# Tuning an antibody Fv against a Salmonella DUF2195 protein

The target is a DUF2195 family protein from Salmonella enterica, possibly a single domain of it. The site consists mostly of strands, with hydrophobic side chains lying alongside polar and charged ones.

Target sequence: MDNPLAECVDIHPVHRQEMDNLTILKTTVTLKKSTGECGCFSTLINYTSLLAQDVEGYGRGSAYSLQEGNISLAKMQGRYPFSFVLSVDNQSVRDQKLALMIRCTPPL

Starting antibody Fv: VH: EVQLVESGGGLVQPGGSLRLSCAASGFTLSDYDMHWVRQAPGKGLEWVASIDPREGITYYADSVKGRFTISADTSKNTAYLQMNSLRAEDTAVYYCARDRTSDPNDVTSIMAYWGQGTLVTVSS VL: DIQMTQSPSSLSASVGDRVTITCRASQDIYVFLAWYQQKPGKAPKLLIYSAKNLQSGVPSRFSGSRSGTDFTLTISSLQPEDFATYYCQQEFMGFLELTFGQGTKVEIK

Numbering runs sequentially along each chain and follows no antibody scheme. Binder residues are marked VH or VL. At the start, VL aromatics cover target M19, L22, I24, S83, V85 and V88, while VH loops reach target H15, Q17, I24, K26 and P81. Target K75 and R79 form salt bridges with the binder.

Every structure and change in binding described here is predicted, and none is measured. Each trial starts from the best design so far, called the working design.

## Trial 1: VH N105->Y

VH N105, in CDR-H3, rests against target H15 and makes a backbone hydrogen bond to Q17. Following N105->Y, the binder is predicted to hold the target about as tightly as before, so the working design stays.

Tyrosine keeps both contacts and also reaches target V14. That extra surface apparently adds little.

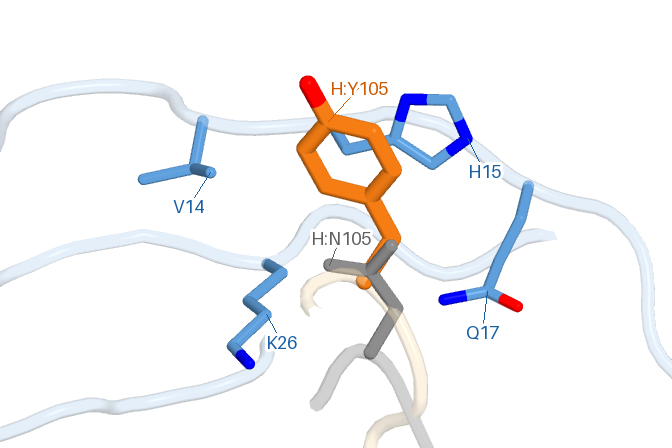
VH N105->Y near target V14, H15, Q17 and K26, with the old side chain gray, the new one orange and target residues blue. In every panel, a dashed line is a polar contact in that particular model; the text goes by what most predictions agree on, which may be fewer bonds.

## Trial 2: VH V107->D and VL G94->A

VH V107, in CDR-H3, lies against target I24, while VL G94, in CDR-L3, only grazes target F82. The predicted effect of changing both is a far looser hold, and neither mutation is kept.

The variant cannot be placed reliably on the target, so its contacts are unknown. Putting a carboxylate against hydrophobic I24 is plausibly costly, but the two mutations cannot be separated here.

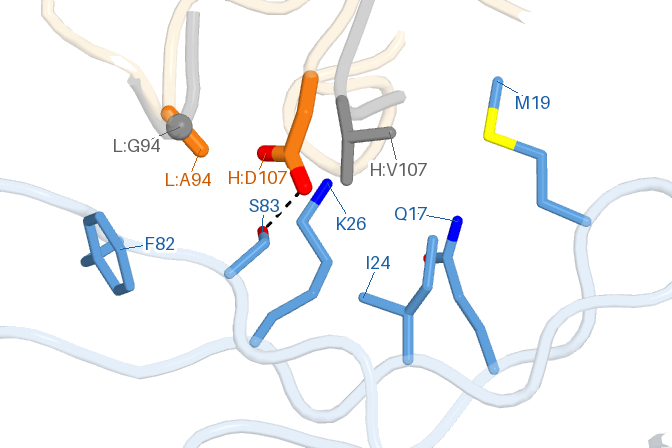
VH V107->D and VL G94->A, with target residues including I24, F82 and S83.

## Trial 3: VH N105->Y and VL G94->S

Tyrosine again replaces the VH asparagine beside target H15 and Q17, and serine replaces the VL glycine near target F82. Against the working design, this variant wins on predicted affinity, and both mutations carry forward.

VH Y105 retains the asparagine's contacts. VL S94 meets target F82 and S83 and hydrogen-bonds to the S83 backbone. Elsewhere, VL K52 gains a salt bridge with target D20, and VL L96 leaves target F82. Since the tyrosine alone ties, the serine probably makes the difference, with its small hydroxyl finding a partner on the target strand.

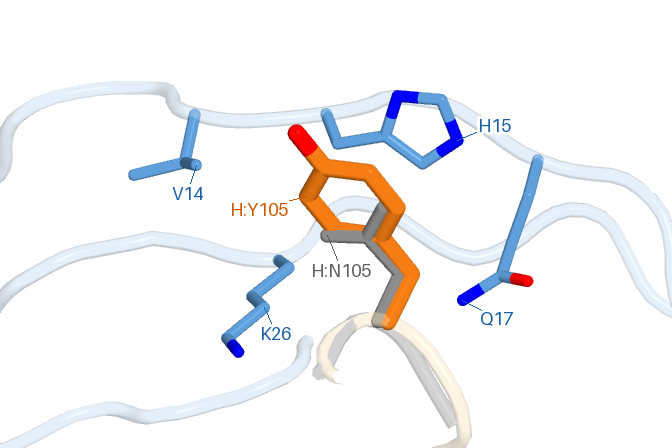
VH N105->Y beside target V14, H15, Q17 and K26.

## Trial 4: VH I57->L

VH I57, in CDR-H2, now touches target Y80 and P81. When introduced here, leucine impairs predicted binding, so isoleucine stays.

Leucine touches only P81, and neighboring VH T58 loses its backbone hydrogen bond to target Y80. The different branching may seat this stretch of loop less well, although neither lost contact need be the cause by itself.

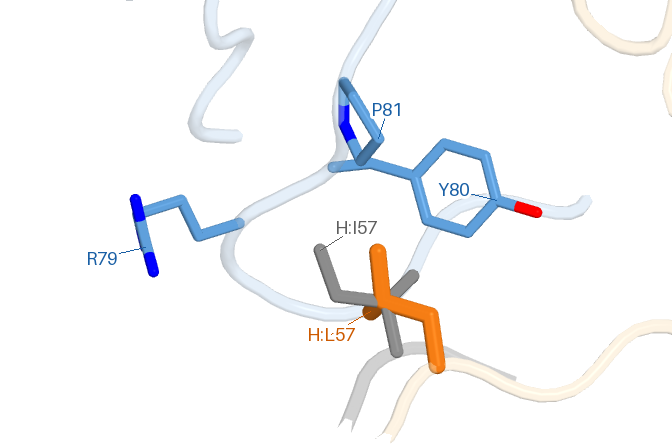
VH I57->L with target R79, Y80 and P81.

## Trial 5: VH P104->T

VH P104, in CDR-H3, makes a backbone hydrogen bond to target K26. Following P104->T, the binder is expected to bind about as tightly as the working design, which keeps proline.

Threonine makes the same bond. A main-chain contact can survive a change of side chain, and this one seems not to require proline's rigidity.

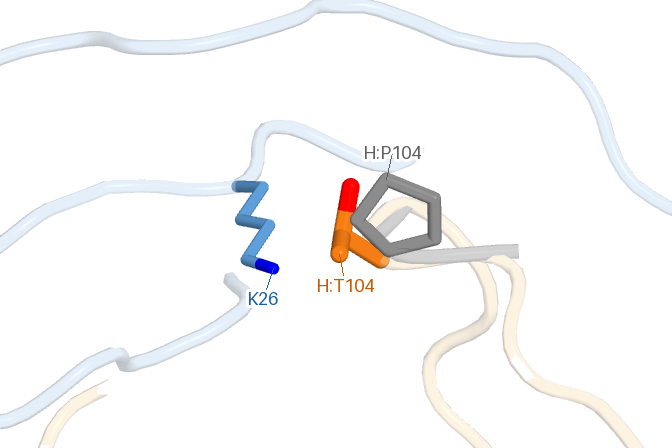
VH P104->T beside target K26.

## Trial 6: VH I57->L and VL Y30->F

VH I57 contacts target Y80 and P81, and VL Y30, in CDR-L1, covers target L22, V85 and V88. With both changed, the computed hold is looser, and the pair is dropped.

VL F30 covers the same hydrophobic patch without the hydroxyl, while VH L57 repeats the losses at target Y80. The leucine is unfavorable alone and could account for this result, leaving the phenylalanine's own effect unresolved.

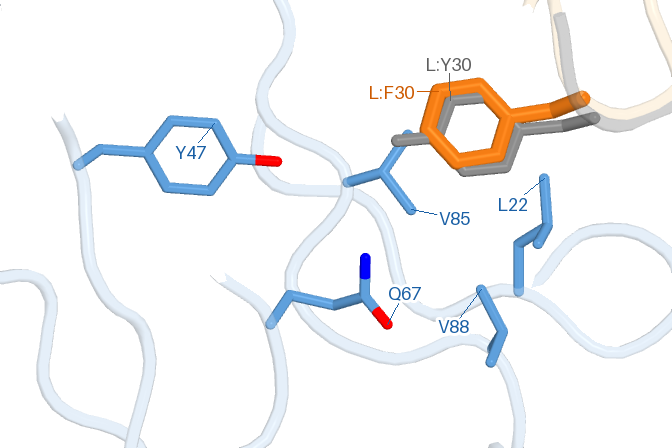
VL Y30->F among target L22, Y47, Q67, V85 and V88.

## Trial 7: VL L96->F

VL L96, in CDR-L3, leans on target K75 and M76. The L96->F variant beats the working design on predicted affinity and takes its place.

Phenylalanine keeps both contacts and adds target Y80 and F82. Its broad, flat ring probably fills space that leucine leaves open between the methionine and these two aromatics.

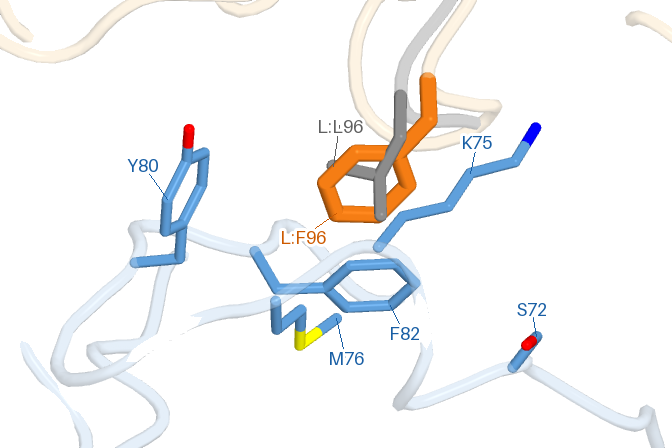
VL L96->F among target S72, K75, M76, Y80 and F82.

## Trial 8: VL S94->W

VL S94 touches target F82 and hydrogen-bonds to the S83 backbone. Introducing tryptophan greatly impairs modelled binding, and serine is retained.

Tryptophan still touches F82, but loses the hydrogen bond and gains no new partner. A bulky indole likely fits poorly so close to the target's main chain.

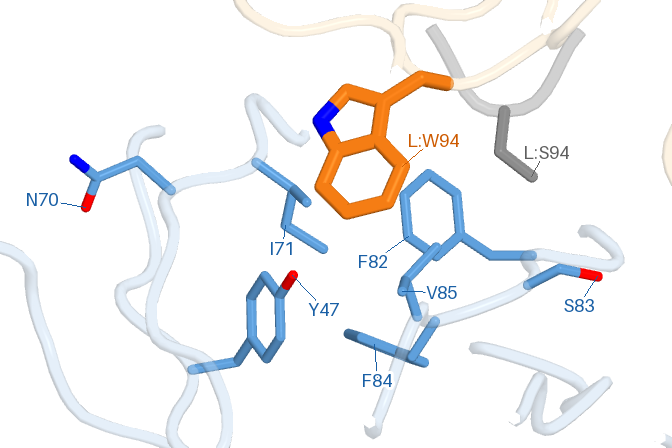
VL S94->W with target residues including Y47, F82, S83 and F84.

## Trial 9: VL F96->I

VL F96 spans target K75, M76, Y80 and F82. Following F96->I, the binder is predicted to bind far less tightly, so phenylalanine stays.

Only K75 remains in contact, and a new touch between VH Y105 and target V14 does not compensate. Isoleucine is shorter and branches near the backbone, which probably keeps it from reaching the rest of the cluster.

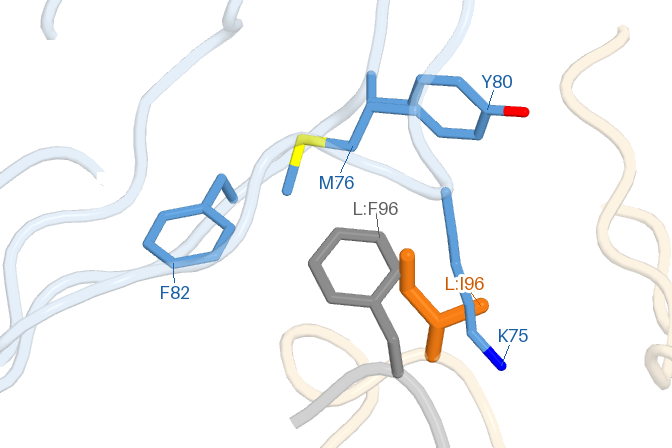
VL F96->I with target K75, M76, Y80 and F82.

## Trial 10: VH T58->A

VH T58, in CDR-H2, makes a backbone hydrogen bond to target Y80. Changing it to alanine leaves the predicted hold neither clearly tighter nor looser, and the working design is unchanged.

Alanine loses the bond and merely brushes target R79. The bond therefore appears dispensable, and its loss alone is unlikely to explain trial 4.

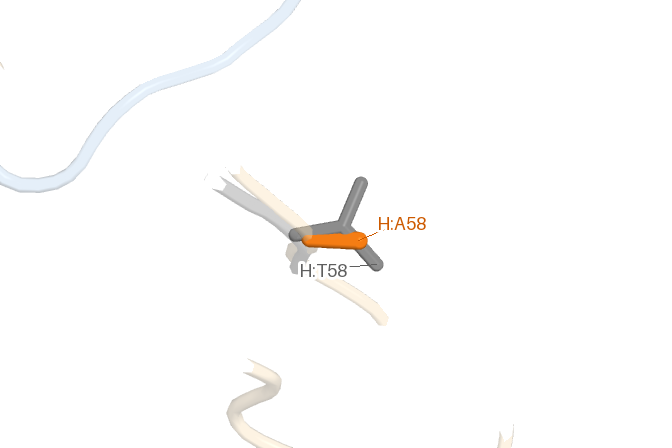
VH T58->A, with the old binder laid onto the new pose and no target residue close enough to draw.

## Trial 11: VH Y105->D

VH Y105 sits against target H15 and makes a backbone hydrogen bond to Q17. Against the working design, the Y105->D variant roughly ties on computed affinity and is not adopted.

Aspartate preserves both contacts and adds a hydrogen bond to H15, while VL V31 parts from target D20. Asparagine, tyrosine and aspartate fare similarly here, suggesting that their shared contacts matter more than their differences.

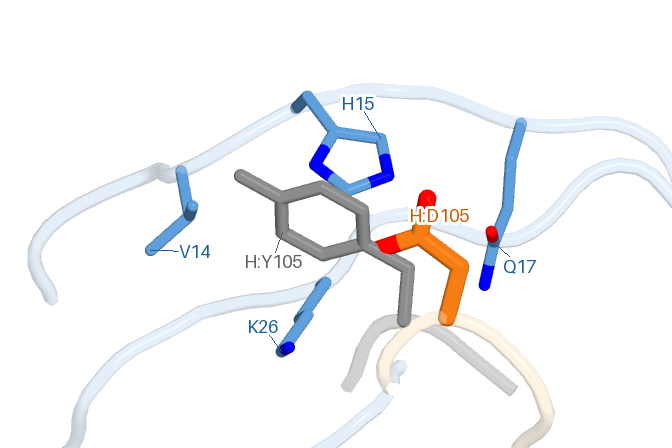
VH Y105->D beside target V14, H15, Q17 and K26.

## Trial 12: VH I57->W

VH I57 rests on target Y80 and P81. When introduced here, tryptophan has essentially no effect on predicted binding, so isoleucine remains.

Like leucine, tryptophan touches only P81, so losing the Y80 packing need not be costly. Leucine's penalty may come from losing that packing and the VH T58 bond together, but the contacts do not settle this.

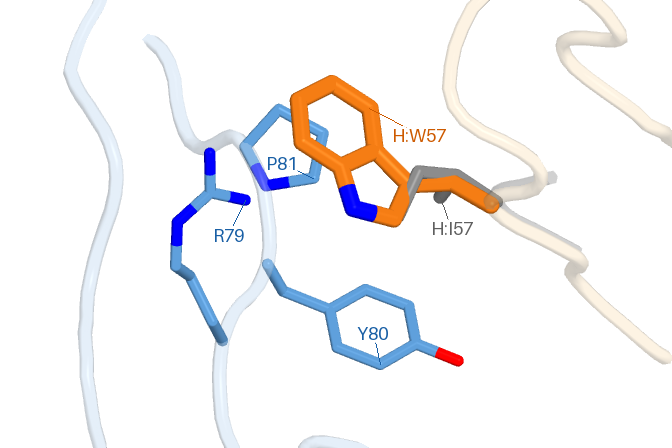
VH I57->W with target R79, Y80 and P81.

## Trial 13: VL S94->A

VL S94 lies against target F82 and bonds to the S83 backbone. Following S94->A, the binder is expected to bind less tightly, and serine stays.

Alanine keeps the F82 contact but loses the hydrogen bond. Because the mutation removes only the hydroxyl, it gives good reason to think that this bond is serine's main contribution.

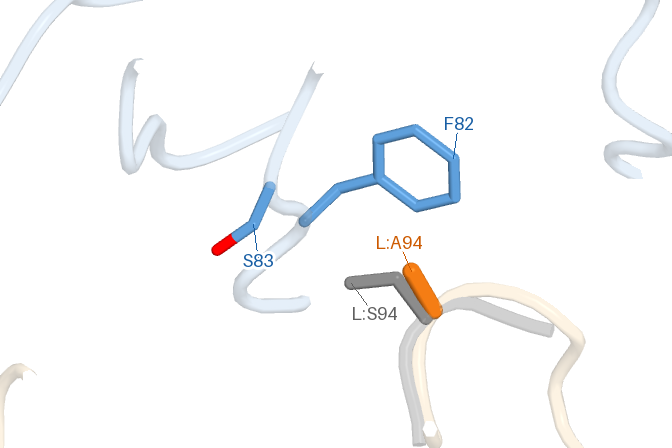
VL S94->A beside target F82 and S83.

## Trial 14: VL F96->Q

The VL F96 ring contacts target K75, M76, Y80 and F82. A change to glutamine loosens the modelled hold and is discarded.

Glutamine reaches K75 and M76 but neither aromatic. Its flexible, polar side chain seems a poor substitute for the ring. Still, it costs less than isoleucine, suggesting that reach and shape count as well as hydrophobicity.

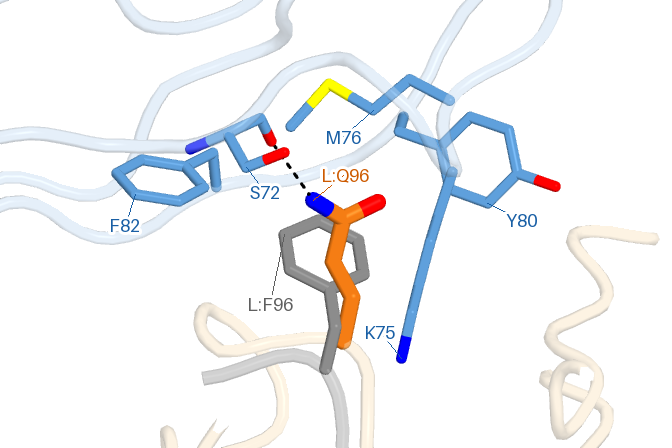
VL F96->Q among target S72, K75, M76, Y80 and F82.

## Trial 15: VH S109->Y

VH S109, in CDR-H3, has no consistent contact with the target. Against the working design, the S109->Y variant wins on predicted affinity and is carried forward.

Tyrosine makes no lasting contact either. VH Y105 gains target V14, and VH I57 loses target Y80, but these shifts do not explain the gain. One possibility is that the ring supports the loop's shape from within the antibody.

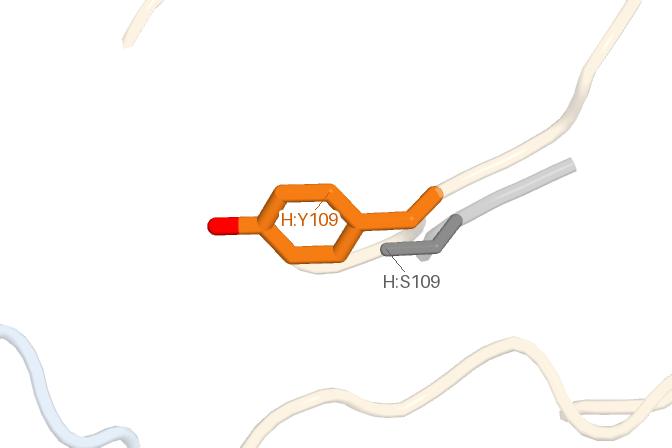
VH S109->Y, with no target residue near enough to draw.

## Trial 16: VH Y59->Q and VH Y105->Q

VH Y59, in CDR-H2, lies against target Y80. VH Y105 touches target V14 and H15 and makes its backbone bond to Q17. Introduced together, the two glutamines greatly impair predicted binding, and both tyrosines stay.

VH Q59 touches target Y80 and P81, while VH Q105 trades the V14 contact for a hydrogen bond to H15. Other VH contacts form with target R79 and K75. However, VH T108 leaves target M19, and VL V31 and K52 both lose target D20. The binder may be shifting away from that side of the site, though neither mutation can be singled out.

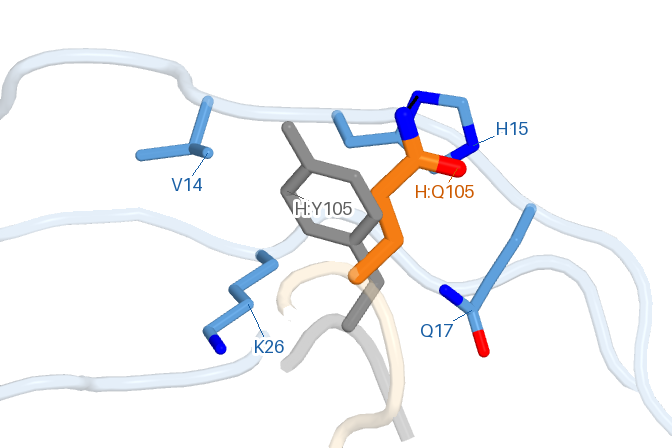
VH Y105->Q beside target V14, H15, Q17 and K26.

## Trial 17: VL F96->W

VL F96 sits among target K75, M76, Y80 and F82. Following F96->W, the binder is predicted to bind far less tightly, so phenylalanine is kept.

Tryptophan loses K75, retains the other three, and adds target I71, L73 and a hydrogen bond to the S72 backbone. Meanwhile, VH T108 and VL V31 lose target M19 and D20, respectively. Accommodating the larger ring may displace the rest of the binder, outweighing the local gains.

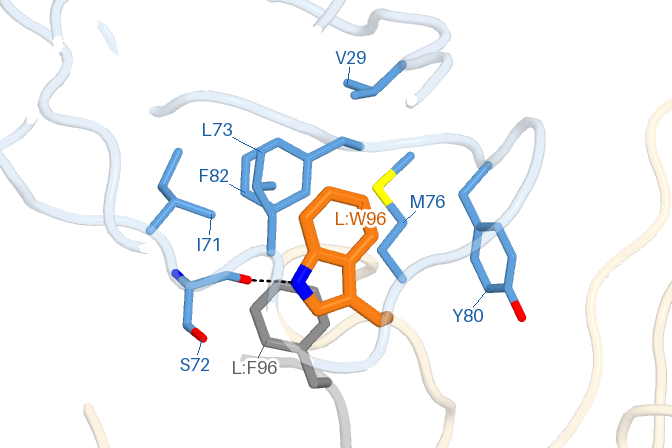
VL F96->W with target residues including I71, S72, L73, M76, Y80 and F82.

## The final design and what this target wants

The best design carries VH N105->Y, VH S109->Y, VL G94->S and VL L96->F. It is predicted to bind far better than the start, with moderate confidence in the modelled interface.

Final sequence: VH: EVQLVESGGGLVQPGGSLRLSCAASGFTLSDYDMHWVRQAPGKGLEWVASIDPREGITYYADSVKGRFTISADTSKNTAYLQMNSLRAEDTAVYYCARDRTSDPYDVTYIMAYWGQGTLVTVSS VL: DIQMTQSPSSLSASVGDRVTITCRASQDIYVFLAWYQQKPGKAPKLLIYSAKNLQSGVPSRFSGSRSGTDFTLTISSLQPEDFATYYCQQEFMSFFELTFGQGTKVEIK

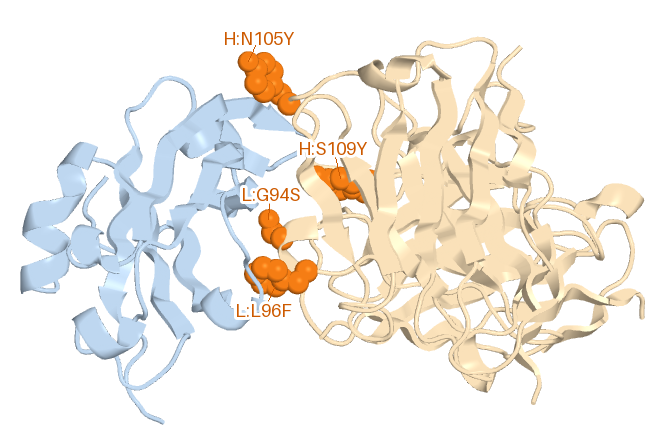
The final complex, with the target pale blue, the binder pale orange and side chains that differ from the start as orange spheres.

The clearest preferences lie in CDR-L3. The predictions favor serine at VL 94, whose small hydroxyl reaches the target S83 backbone, over alanine or tryptophan. At VL 96 they favor phenylalanine, which spans target K75, M76, Y80 and F82. Leucine, isoleucine and glutamine cover less of this cluster, and tryptophan appears too large. Tyrosine is also favored at VH 109, probably for an indirect reason.

Around these positions, the final model keeps aromatic VL Y30, F32 and F92 over the target's M19, L22, S83, V85 and V88 surface, with salt bridges to target D20, K75 and R79. Their individual contributions are not isolated. VH 58, 104 and 105 tolerate the single mutations tried, and VH 57 accepts isoleucine or tryptophan but disfavors leucine. On the weaker evidence of paired mutations, the predictions also favor keeping VH 107 hydrophobic against target I24 and avoiding glutamine at VH 59 and 105 together.